# Side-chain requirements of a nanobody against ribonuclease D

The nanobody examined here covers a largely helical surface of ribonuclease D from *Desulfotalea psychrophila*. Hydrophobic and charged side chains share this face, and neighbouring loops add acidic residues. All structures and binding outcomes described are computed rather than measured.

Target sequence: MKQENIISTTEDLKKIVNKALKLDAVGLDTEFVWERTYYPQLGLIQIALSDEECYAIDPLSIKDLSPLGELLADRNTIKILHDAPQDLIIMSQATGATPQNIFDTRLAAGFAGSISTISLLQLVSEQLETELDKSETRTNWLKRPLTEKQLSYSLNDVRYLRATRVILLSKIIGPKIKSWLQEELNLLNNPANYSTIADESRYKKVKGVNKLDRKSIGVAQEIATWREQKARELNRPRGHVIKDDILLEIAAIRPTRPEELANTAISTKAAERYGNDICQATARALNKKEVDLPHQQKRSQLSSQEKGALAQLKELITLKCDILGIDPALLGNSNELKKIIQTLYKGKTTHMRQSFGWRKEFLKDFYQIHRDTI

Starting nanobody sequence: QLQLVESGGGLVQPGGSLRLSCEASGFTFSDNFMGWYRQAPGKQRELVAFITSGGSFSYADSVKGRFTISRDNAKNTVYLQMNSLRPEDTAIYYCAKVDYSGFKYTYDYWGKGTPVTVSS

Predicted complex (target, then binder):
Amino acid sequence: MKQENIISTTEDLKKIVNKALKLDAVGLDTEFVWERTYYPQLGLIQIALSDEECYAIDPLSIKDLSPLGELLADRNTIKILHDAPQDLIIMSQATGATPQNIFDTRLAAGFAGSISTISLLQLVSEQLETELDKSETRTNWLKRPLTEKQLSYSLNDVRYLRATRVILLSKIIGPKIKSWLQEELNLLNNPANYSTIADESRYKKVKGVNKLDRKSIGVAQEIATWREQKARELNRPRGHVIKDDILLEIAAIRPTRPEELANTAISTKAAERYGNDICQATARALNKKEVDLPHQQKRSQLSSQEKGALAQLKELITLKCDILGIDPALLGNSNELKKIIQTLYKGKTTHMRQSFGWRKEFLKDFYQIHRDTI
Amino acid sequence: QLQLVESGGGLVQPGGSLRLSCEASGFTFSDNFMGWYRQAPGKQRELVAFITSGGSFSYADSVKGRFTISRDNAKNTVYLQMNSLRPEDTAIYYCAKVDYSGFKYTYDYWGKGTPVTVSS
Repeated sequence: MKQENIISTTEDLKKIVNKALKLDAVGLDTEFVWERTYYPQLGLIQIALSDEECYAIDPLSIKDLSPLGELLADRNTIKILHDAPQDLIIMSQATGATPQNIFDTRLAAGFAGSISTISLLQLVSEQLETELDKSETRTNWLKRPLTEKQLSYSLNDVRYLRATRVILLSKIIGPKIKSWLQEELNLLNNPANYSTIADESRYKKVKGVNKLDRKSIGVAQEIATWREQKARELNRPRGHVIKDDILLEIAAIRPTRPEELANTAISTKAAERYGNDICQATARALNKKEVDLPHQQKRSQLSSQEKGALAQLKELITLKCDILGIDPALLGNSNELKKIIQTLYKGKTTHMRQSFGWRKEFLKDFYQIHRDTI
Repeated sequence: QLQLVESGGGLVQPGGSLRLSCEASGFTFSDNFMGWYRQAPGKQRELVAFITSGGSFSYADSVKGRFTISRDNAKNTVYLQMNSLRPEDTAIYYCAKVDYSGFKYTYDYWGKGTPVTVSS
């Protein structure tokens, strides 16, 4: 790998994009740093036009990445990534484009008989007679100049994606399994994936928030909303503004005066800086009518009958996936499977990915059997 | 215009060897991935071996260690060296230009195939 493979001007980026748009498929990847900022700091974008023609695009040197957006949104050229969702979000933010026509090799590996959490290194090693060096997962991708080792590792992350797609597709036998993979890949085209979640919903991500009473959940919602906005303004992780455990402690106290924050583990510096904002957020929550407060998400334990049904669901998934040659994890994680059982036995109308598409068809006999029990 | 011409098949005893060749024309051979596929009677066509434009390769599990794919870009030719042949390798062997479009195997660019029979 040579330093001449680095694209550092908008003019050269446009040339590479124009070449890529004439191809059936290209490999893409990103490298980023996301430790001390609200937004990921994009350090590198890699593109493979072929096994022998790979480039590293330097976003630190290129002010306008929108030419890459034309490729990202193109409906004719396939963009091949491994574990695509985060890379697509970062590239969508950097280019202003909504991704189209995406192939995720990690997702496809699950349908091809591998585990759906397989690393790119392992997948390439299994599918091709090529050994890759260990990745540079703990290197500073923002530091310049890039070392030859960093460049080599980064380009190898895209070099084999086109060949890997061909091999994975050859292993997915039958039009039914291929149609299921296509359903999953089409979800990556959904513009909603590239929109931010509402600030008012951020509180749901705070572990332990549902242990609070309803008024304190309302306070947590307002403080989490304020925290998200402040973190974005400062370009700092939300935990650098107020940590989650401190946020919960403050929400439980419902402080209306800044001096009440002394009863929490908040630092003196943070209390001085944010105390008034926190109390204003608390006041907004306490002034809400009860109907406007967030609903408390009730944690329910599974009954003995529900635990039995869950075990039968897991067994069905394992047996059916073994016959079909696909990874059972594609049907859902442990929490998702529990949610299926709660939906069936408690009559909830909550949407989950197992209620439509290929997963619904996969599970239809299980749904029928256990609906008869209800 | 696009042509793929396979040769080198035949009758061989178990444990024997054959070398298949495929001459290609009508496209830029060196820019394209090439594959060997096979179809036994009553079975679906399956990928046997695959070689990239850059020379990386992959094999079906059933043939690993016994078959070797290679290419000669100067001659627009892809080869399949088949050693330690088994009766299960009996099939018509097809050379193909690998298609990247969609999820379908596109067979628009196949040769007629070369039959291989492995029997005592």

Numbering is sequential along each chain and follows no antibody scheme. Each variant is built on, and compared with, the baseline, meaning the best design so far.

## 1. D99I/F103Q

D99I/F103Q is predicted to render the binder less potent. In the starting CDR3, Asp99 lies near the like-charged target Asp24, while binder Phe103 rests in a patch formed by the target's own Phe103, Leu169, Leu181, Gln182 and Leu185. The variant cannot be placed reliably. Losing the aromatic ring may outweigh any relief of repulsion, although the two effects are not separated.

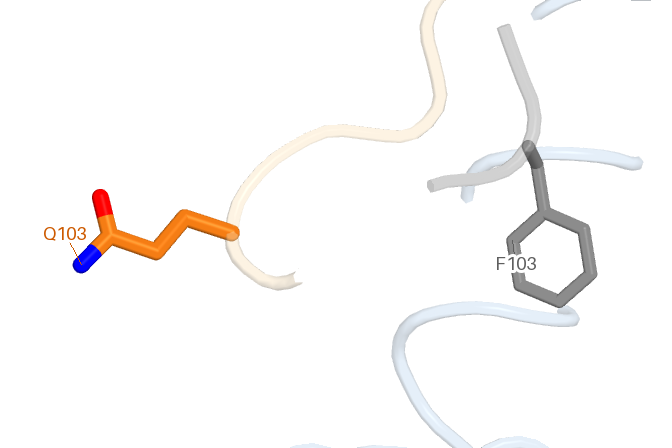
F103Q is shown with the old binder overlaid on the new pose, the old side chain gray and the new orange; target residues, blue in other close-ups, are too distant to appear. These views use one predicted model apiece and draw its polar contacts as dashes; the text counts only contacts that most of the models share.

## 2. F50V/F57M

Once F50V/F57M is in the sequence, predicted affinity is lower. Both replacements remove rings from CDR2, where Phe50 covers target Ala163, Val166 and Ile167, and Phe57 lies against target Glu129. No dependable pose emerges. Valine is plausibly too short to cover the same helical surface, but either replacement could be responsible.

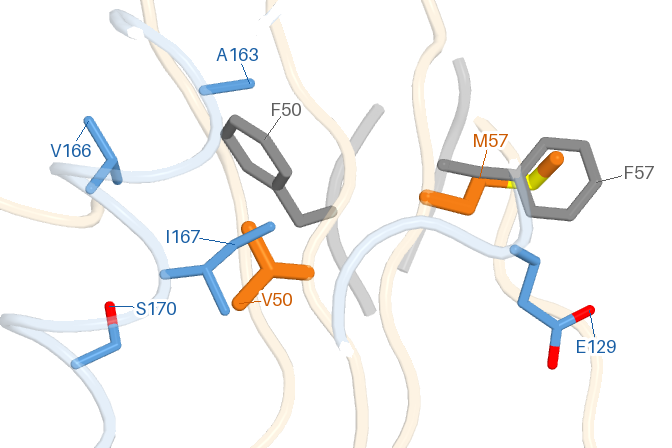
F50V/F57M is shown with target Glu129, Ala163, Val166, Ile167 and Ser170.

## 3. D99K/F103W

With D99K/F103W installed, the nanobody is modelled as a far superior binder and becomes the baseline. Binder Lys99 has no stable partner, but the like-charge pairing with target Asp24 is gone. Binder Trp103 retains the hydrophobic patch and also reaches target Lys178, with packing and a backbone hydrogen bond.

Nearby, binder Ser101 meets target Asp24, the Lys104 backbone bonds to target Lys178, and Thr106 takes over from Tyr100 against target Val166. A larger ring and reduced repulsion may both contribute.

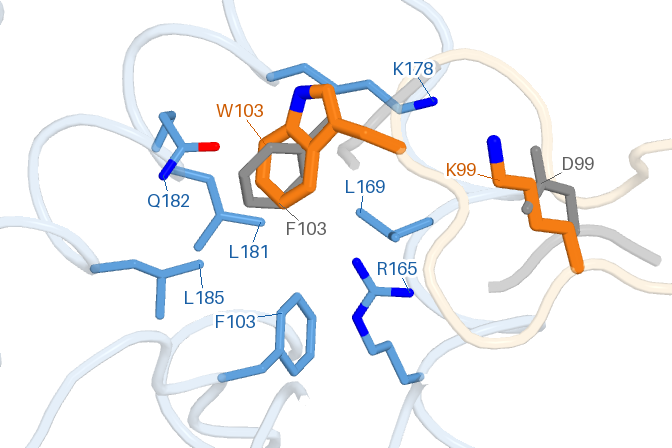
D99K/F103W is shown with target Phe103, Arg165, Leu169, Lys178, Leu181, Gln182 and Leu185.

## 4. F50Y

The binding prediction for F50Y is a large loss. In the baseline, binder Phe50 sits among target Leu128, Ala163, Val166 and Ile167, all nonpolar. The tyrosine variant has no well-defined pose, suggesting that this site lacks the room or the polar partner that a hydroxyl needs.

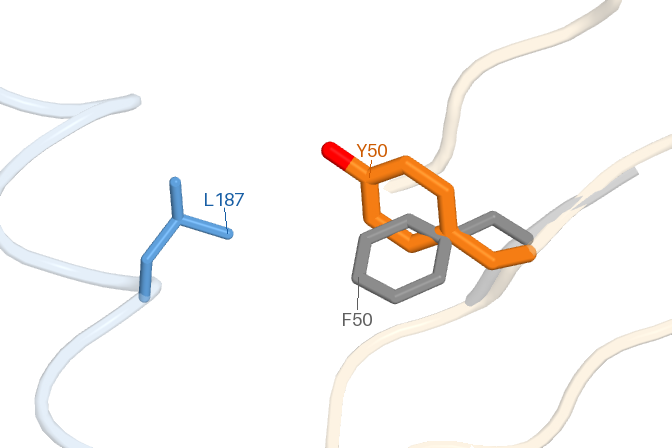
F50Y is shown near target Leu187, with the old binder overlaid on the new pose.

## 5. F33H

F33H renders the binder far less potent in the prediction. Phe33 of CDR1 contacts target Asp51, Arg162 and Ala163, whereas the histidine variant's placement is uncertain. The smaller, more polar ring probably fills this space less well.

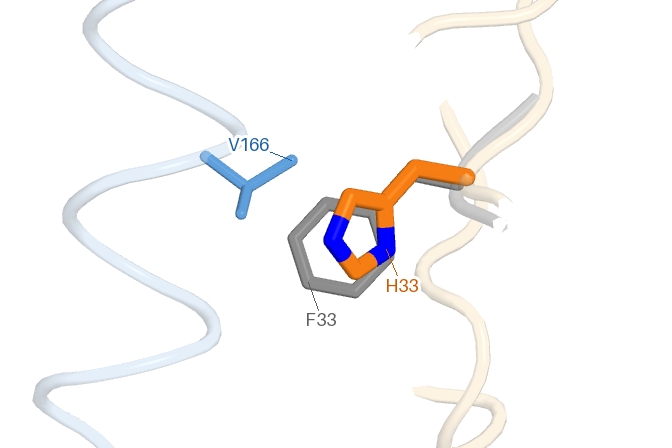
F33H is shown near target Val166, with the old binder overlaid on the new pose.

## 6. W103A

Once W103A is introduced, computed affinity is far lower. A methyl group replaces the indole that spans the patch around target Leu169, Leu181 and Leu185, and the binder no longer settles into a reliable pose. This single replacement points to binder Trp103 as an anchor.

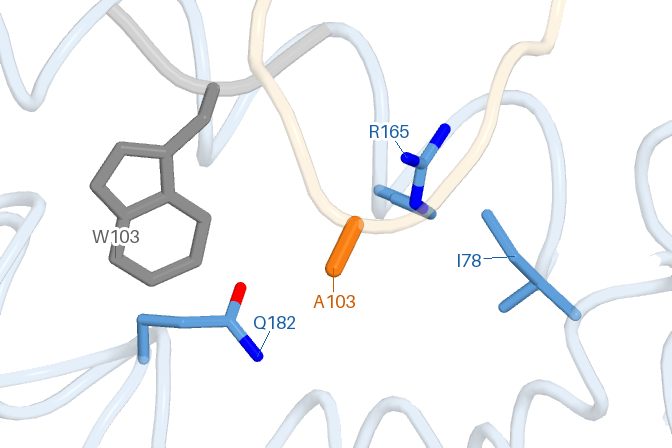
W103A is shown with target Ile78, Arg165 and Gln182, the old binder overlaid on the new pose.

## 7. G102Y

With G102Y installed, the nanobody is expected to be a far inferior binder. Gly102 of CDR3 hydrogen-bonds through its backbone to target Arg165. The variant yields no trustworthy complex, perhaps because a bulky ring obstructs that close approach or distorts the loop.

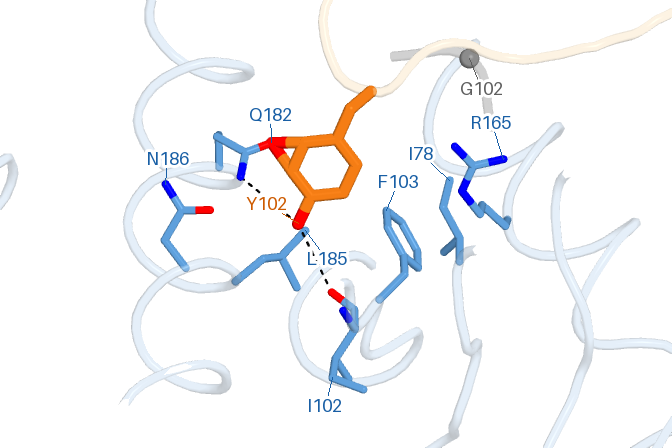
G102Y is shown with target residues including Ile78, Phe103, Arg165 and Gln182, the old binder overlaid on the new pose.

## 8. S101E

The predicted result of S101E is a large loss of binding. Binder Ser101 lies against target Asp24, so glutamate would bring both bulk and negative charge to a carboxylate. Crowding and repulsion remain inferences, since the new pose is unresolved.

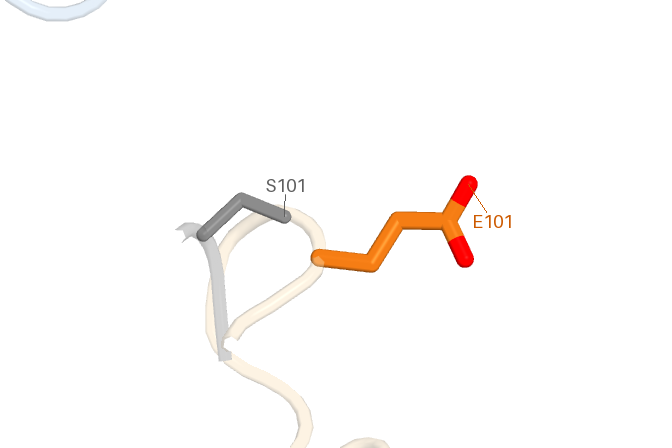
S101E is shown with the old binder overlaid on the new pose and no target residue near enough to draw.

## 9. F33Y

F33Y is predicted to make the binder more potent, and it joins the baseline. Binder Tyr33 preserves the packing against target Asp51, Arg162 and Ala163 while adding hydrogen bonds to Asp51 and Arg162. The hydroxyl that is disfavored in the nonpolar surroundings of binder position 50 apparently finds polar partners here.

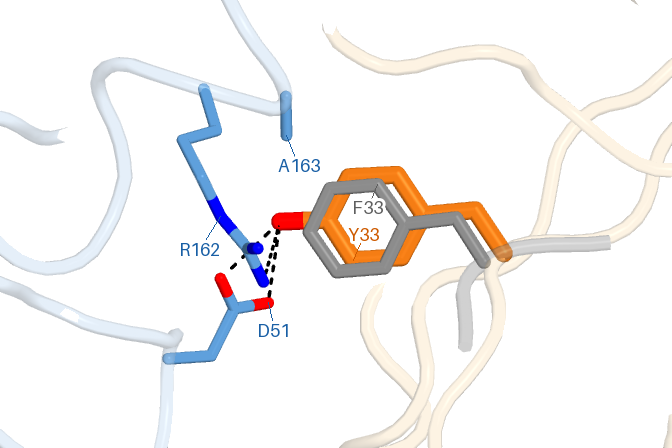
F33Y is shown with target Asp51, Arg162 and Ala163.

## 10. S58H/G102D/W103Q

Once S58H/G102D/W103Q is in place, modelled affinity is lower. Binder His58 keeps serine's contacts with target Gln127 and Ile167, and Asp102 keeps the backbone bond to target Arg165. Binder Gln103, however, leaves the leucine-rich patch, lying against target Ile78 and Gln182 and bonding to target Asn101 and the Ile102 backbone.

Among other shifts, binder Phe50 and Val98 lose target Val166. The new polar contacts seem not to repay the lost hydrophobic packing, though no replacement is isolated.

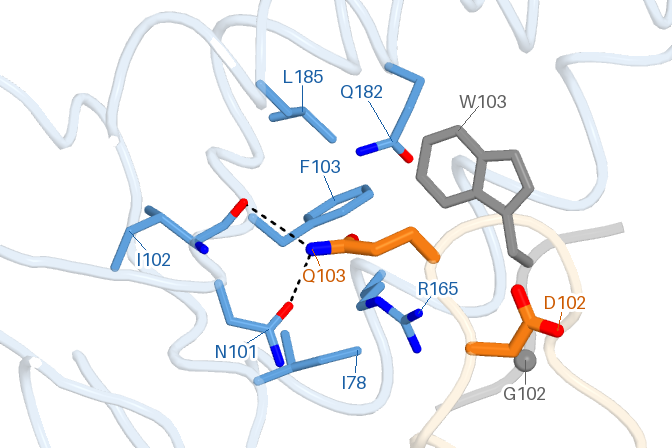
G102D/W103Q is shown with target Ile78, Asn101, Ile102, Phe103, Arg165, Gln182 and Leu185.

## 11. G54N/S101D/W103S

With G54N/S101D/W103S installed, the model gives a far inferior binder. Asn54 of CDR2 gains a hydrogen bond to target Glu52, but binder Ser103 only grazes target Gln182. Binder Asp101 gives up serine's hydrogen bonds to target Asp24, and its backbone bonds to target Arg165 in place of those of Tyr100 and Gly102. This disruption of CDR3 probably outweighs the gains, which include framework contacts with target Ser170, Ile173 and Gly174.

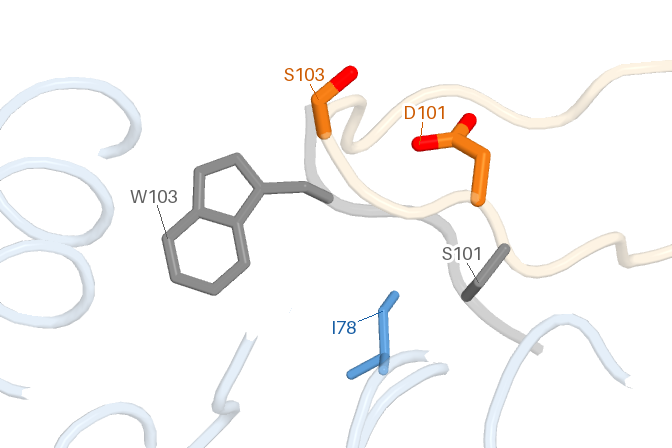
S101D/W103S is shown near target Ile78, with the old binder overlaid on the new pose.

## 12. F57T/S58Y/K104D

The binding prediction for F57T/S58Y/K104D is a slight gain, and all three replacements are carried forward. Binder Thr57 exchanges ring packing against target Glu129 for a hydrogen bond between backbones, while neighbouring Tyr59 now contacts that glutamate. Binder Tyr58 loses serine's bond to the target Gln127 backbone but extends across target Ile167 and Lys171.

Binder Asp104 retains the backbone bond to target Lys178, whose charge may suit an acidic neighbour. These trades fit a small net benefit that cannot be assigned to one replacement.

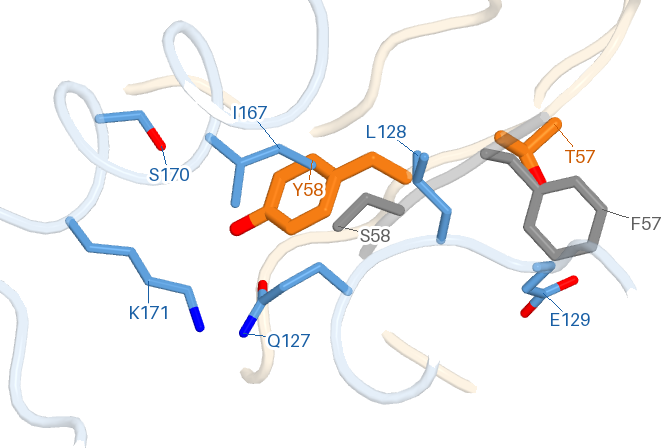
F57T/S58Y is shown with target Gln127, Leu128, Glu129, Ile167, Ser170 and Lys171.

## 13. S101L

S101L is computed to render the binder far less potent. Leucine touches target Asp24 and Ile78 but cannot reproduce serine's hydrogen bond to Asp24. Although binder Tyr100 gains contacts, Trp103 loses its packing against target Lys178, Asp104 its bond to that lysine, and Thr106 its contact with target Val166. A small hydrogen-bond donor here thus appears to help seat the rest of CDR3.

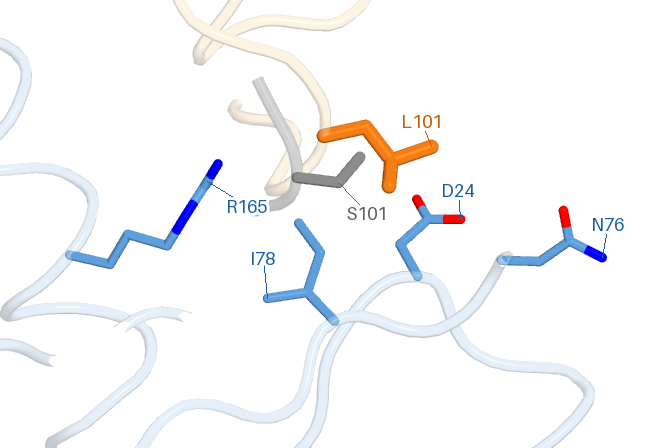
S101L is shown with target Asp24, Asn76, Ile78 and Arg165.

## 14. G102Q

Once G102Q is in the sequence, expected affinity is far lower. Glutamine only brushes target Arg75, Ile78, Asn101 and Arg165. The backbone bonds from binder positions 100 and 102 to target Arg165 disappear, as does the hold of binder Ser101 on target Asp24. Together with the tyrosine and aspartate variants, this suggests that the loop fits best without a side chain here.

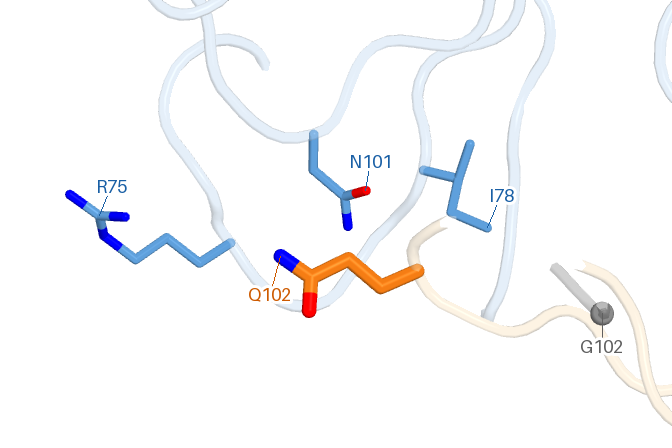
G102Q is shown with target Arg75, Ile78 and Asn101, the old binder overlaid on the new pose.

## The preferred design and its interface

The best design overall is variant 12, which carries F33Y/F57T/S58Y/D99K/F103W/K104D. Its predicted binding is far better than that of the start, and its interface is modelled with confidence.

Final sequence: QLQLVESGGGLVQPGGSLRLSCEASGFTFSDNYMGWYRQAPGKQRELVAFITSGGSTYYADSVKGRFTISRDNAKNTVYLQMNSLRPEDTAIYYCAKVKYSGWDYTYDYWGKGTPVTVSS

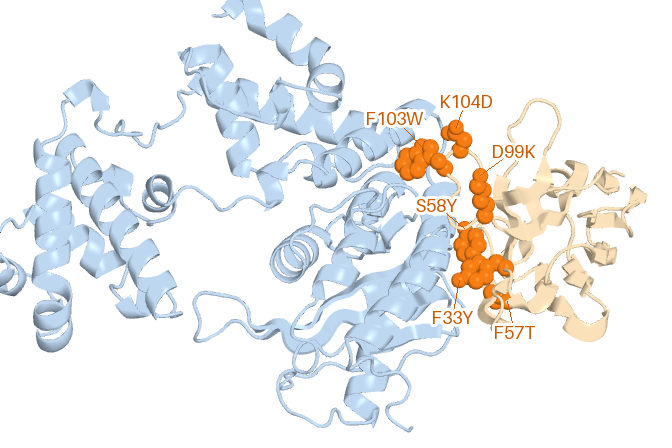
The final complex is shown with the target pale blue, the binder pale orange and side chains that differ from the start as orange spheres.

The predictions favor an interface carried by aromatic binder residues matched to their surroundings: tryptophan at 103 for the leucine-rich patch, phenylalanine at 50 for the nonpolar surface around target Val166, and tyrosine at 33 beside target Asp51. They also favor serine at binder position 101, bonding to target Asp24, and glycine at 102, whose backbone meets target Arg165. Binder Thr57, Tyr58, Lys99 and Asp104 are supported only in combination with other replacements.

On the same evidence, a binder should avoid small or polar substitutes for the ring at 103, a hydroxyl on the ring at 50, histidine at 33, and bulky or acidic side chains at 101 and 102.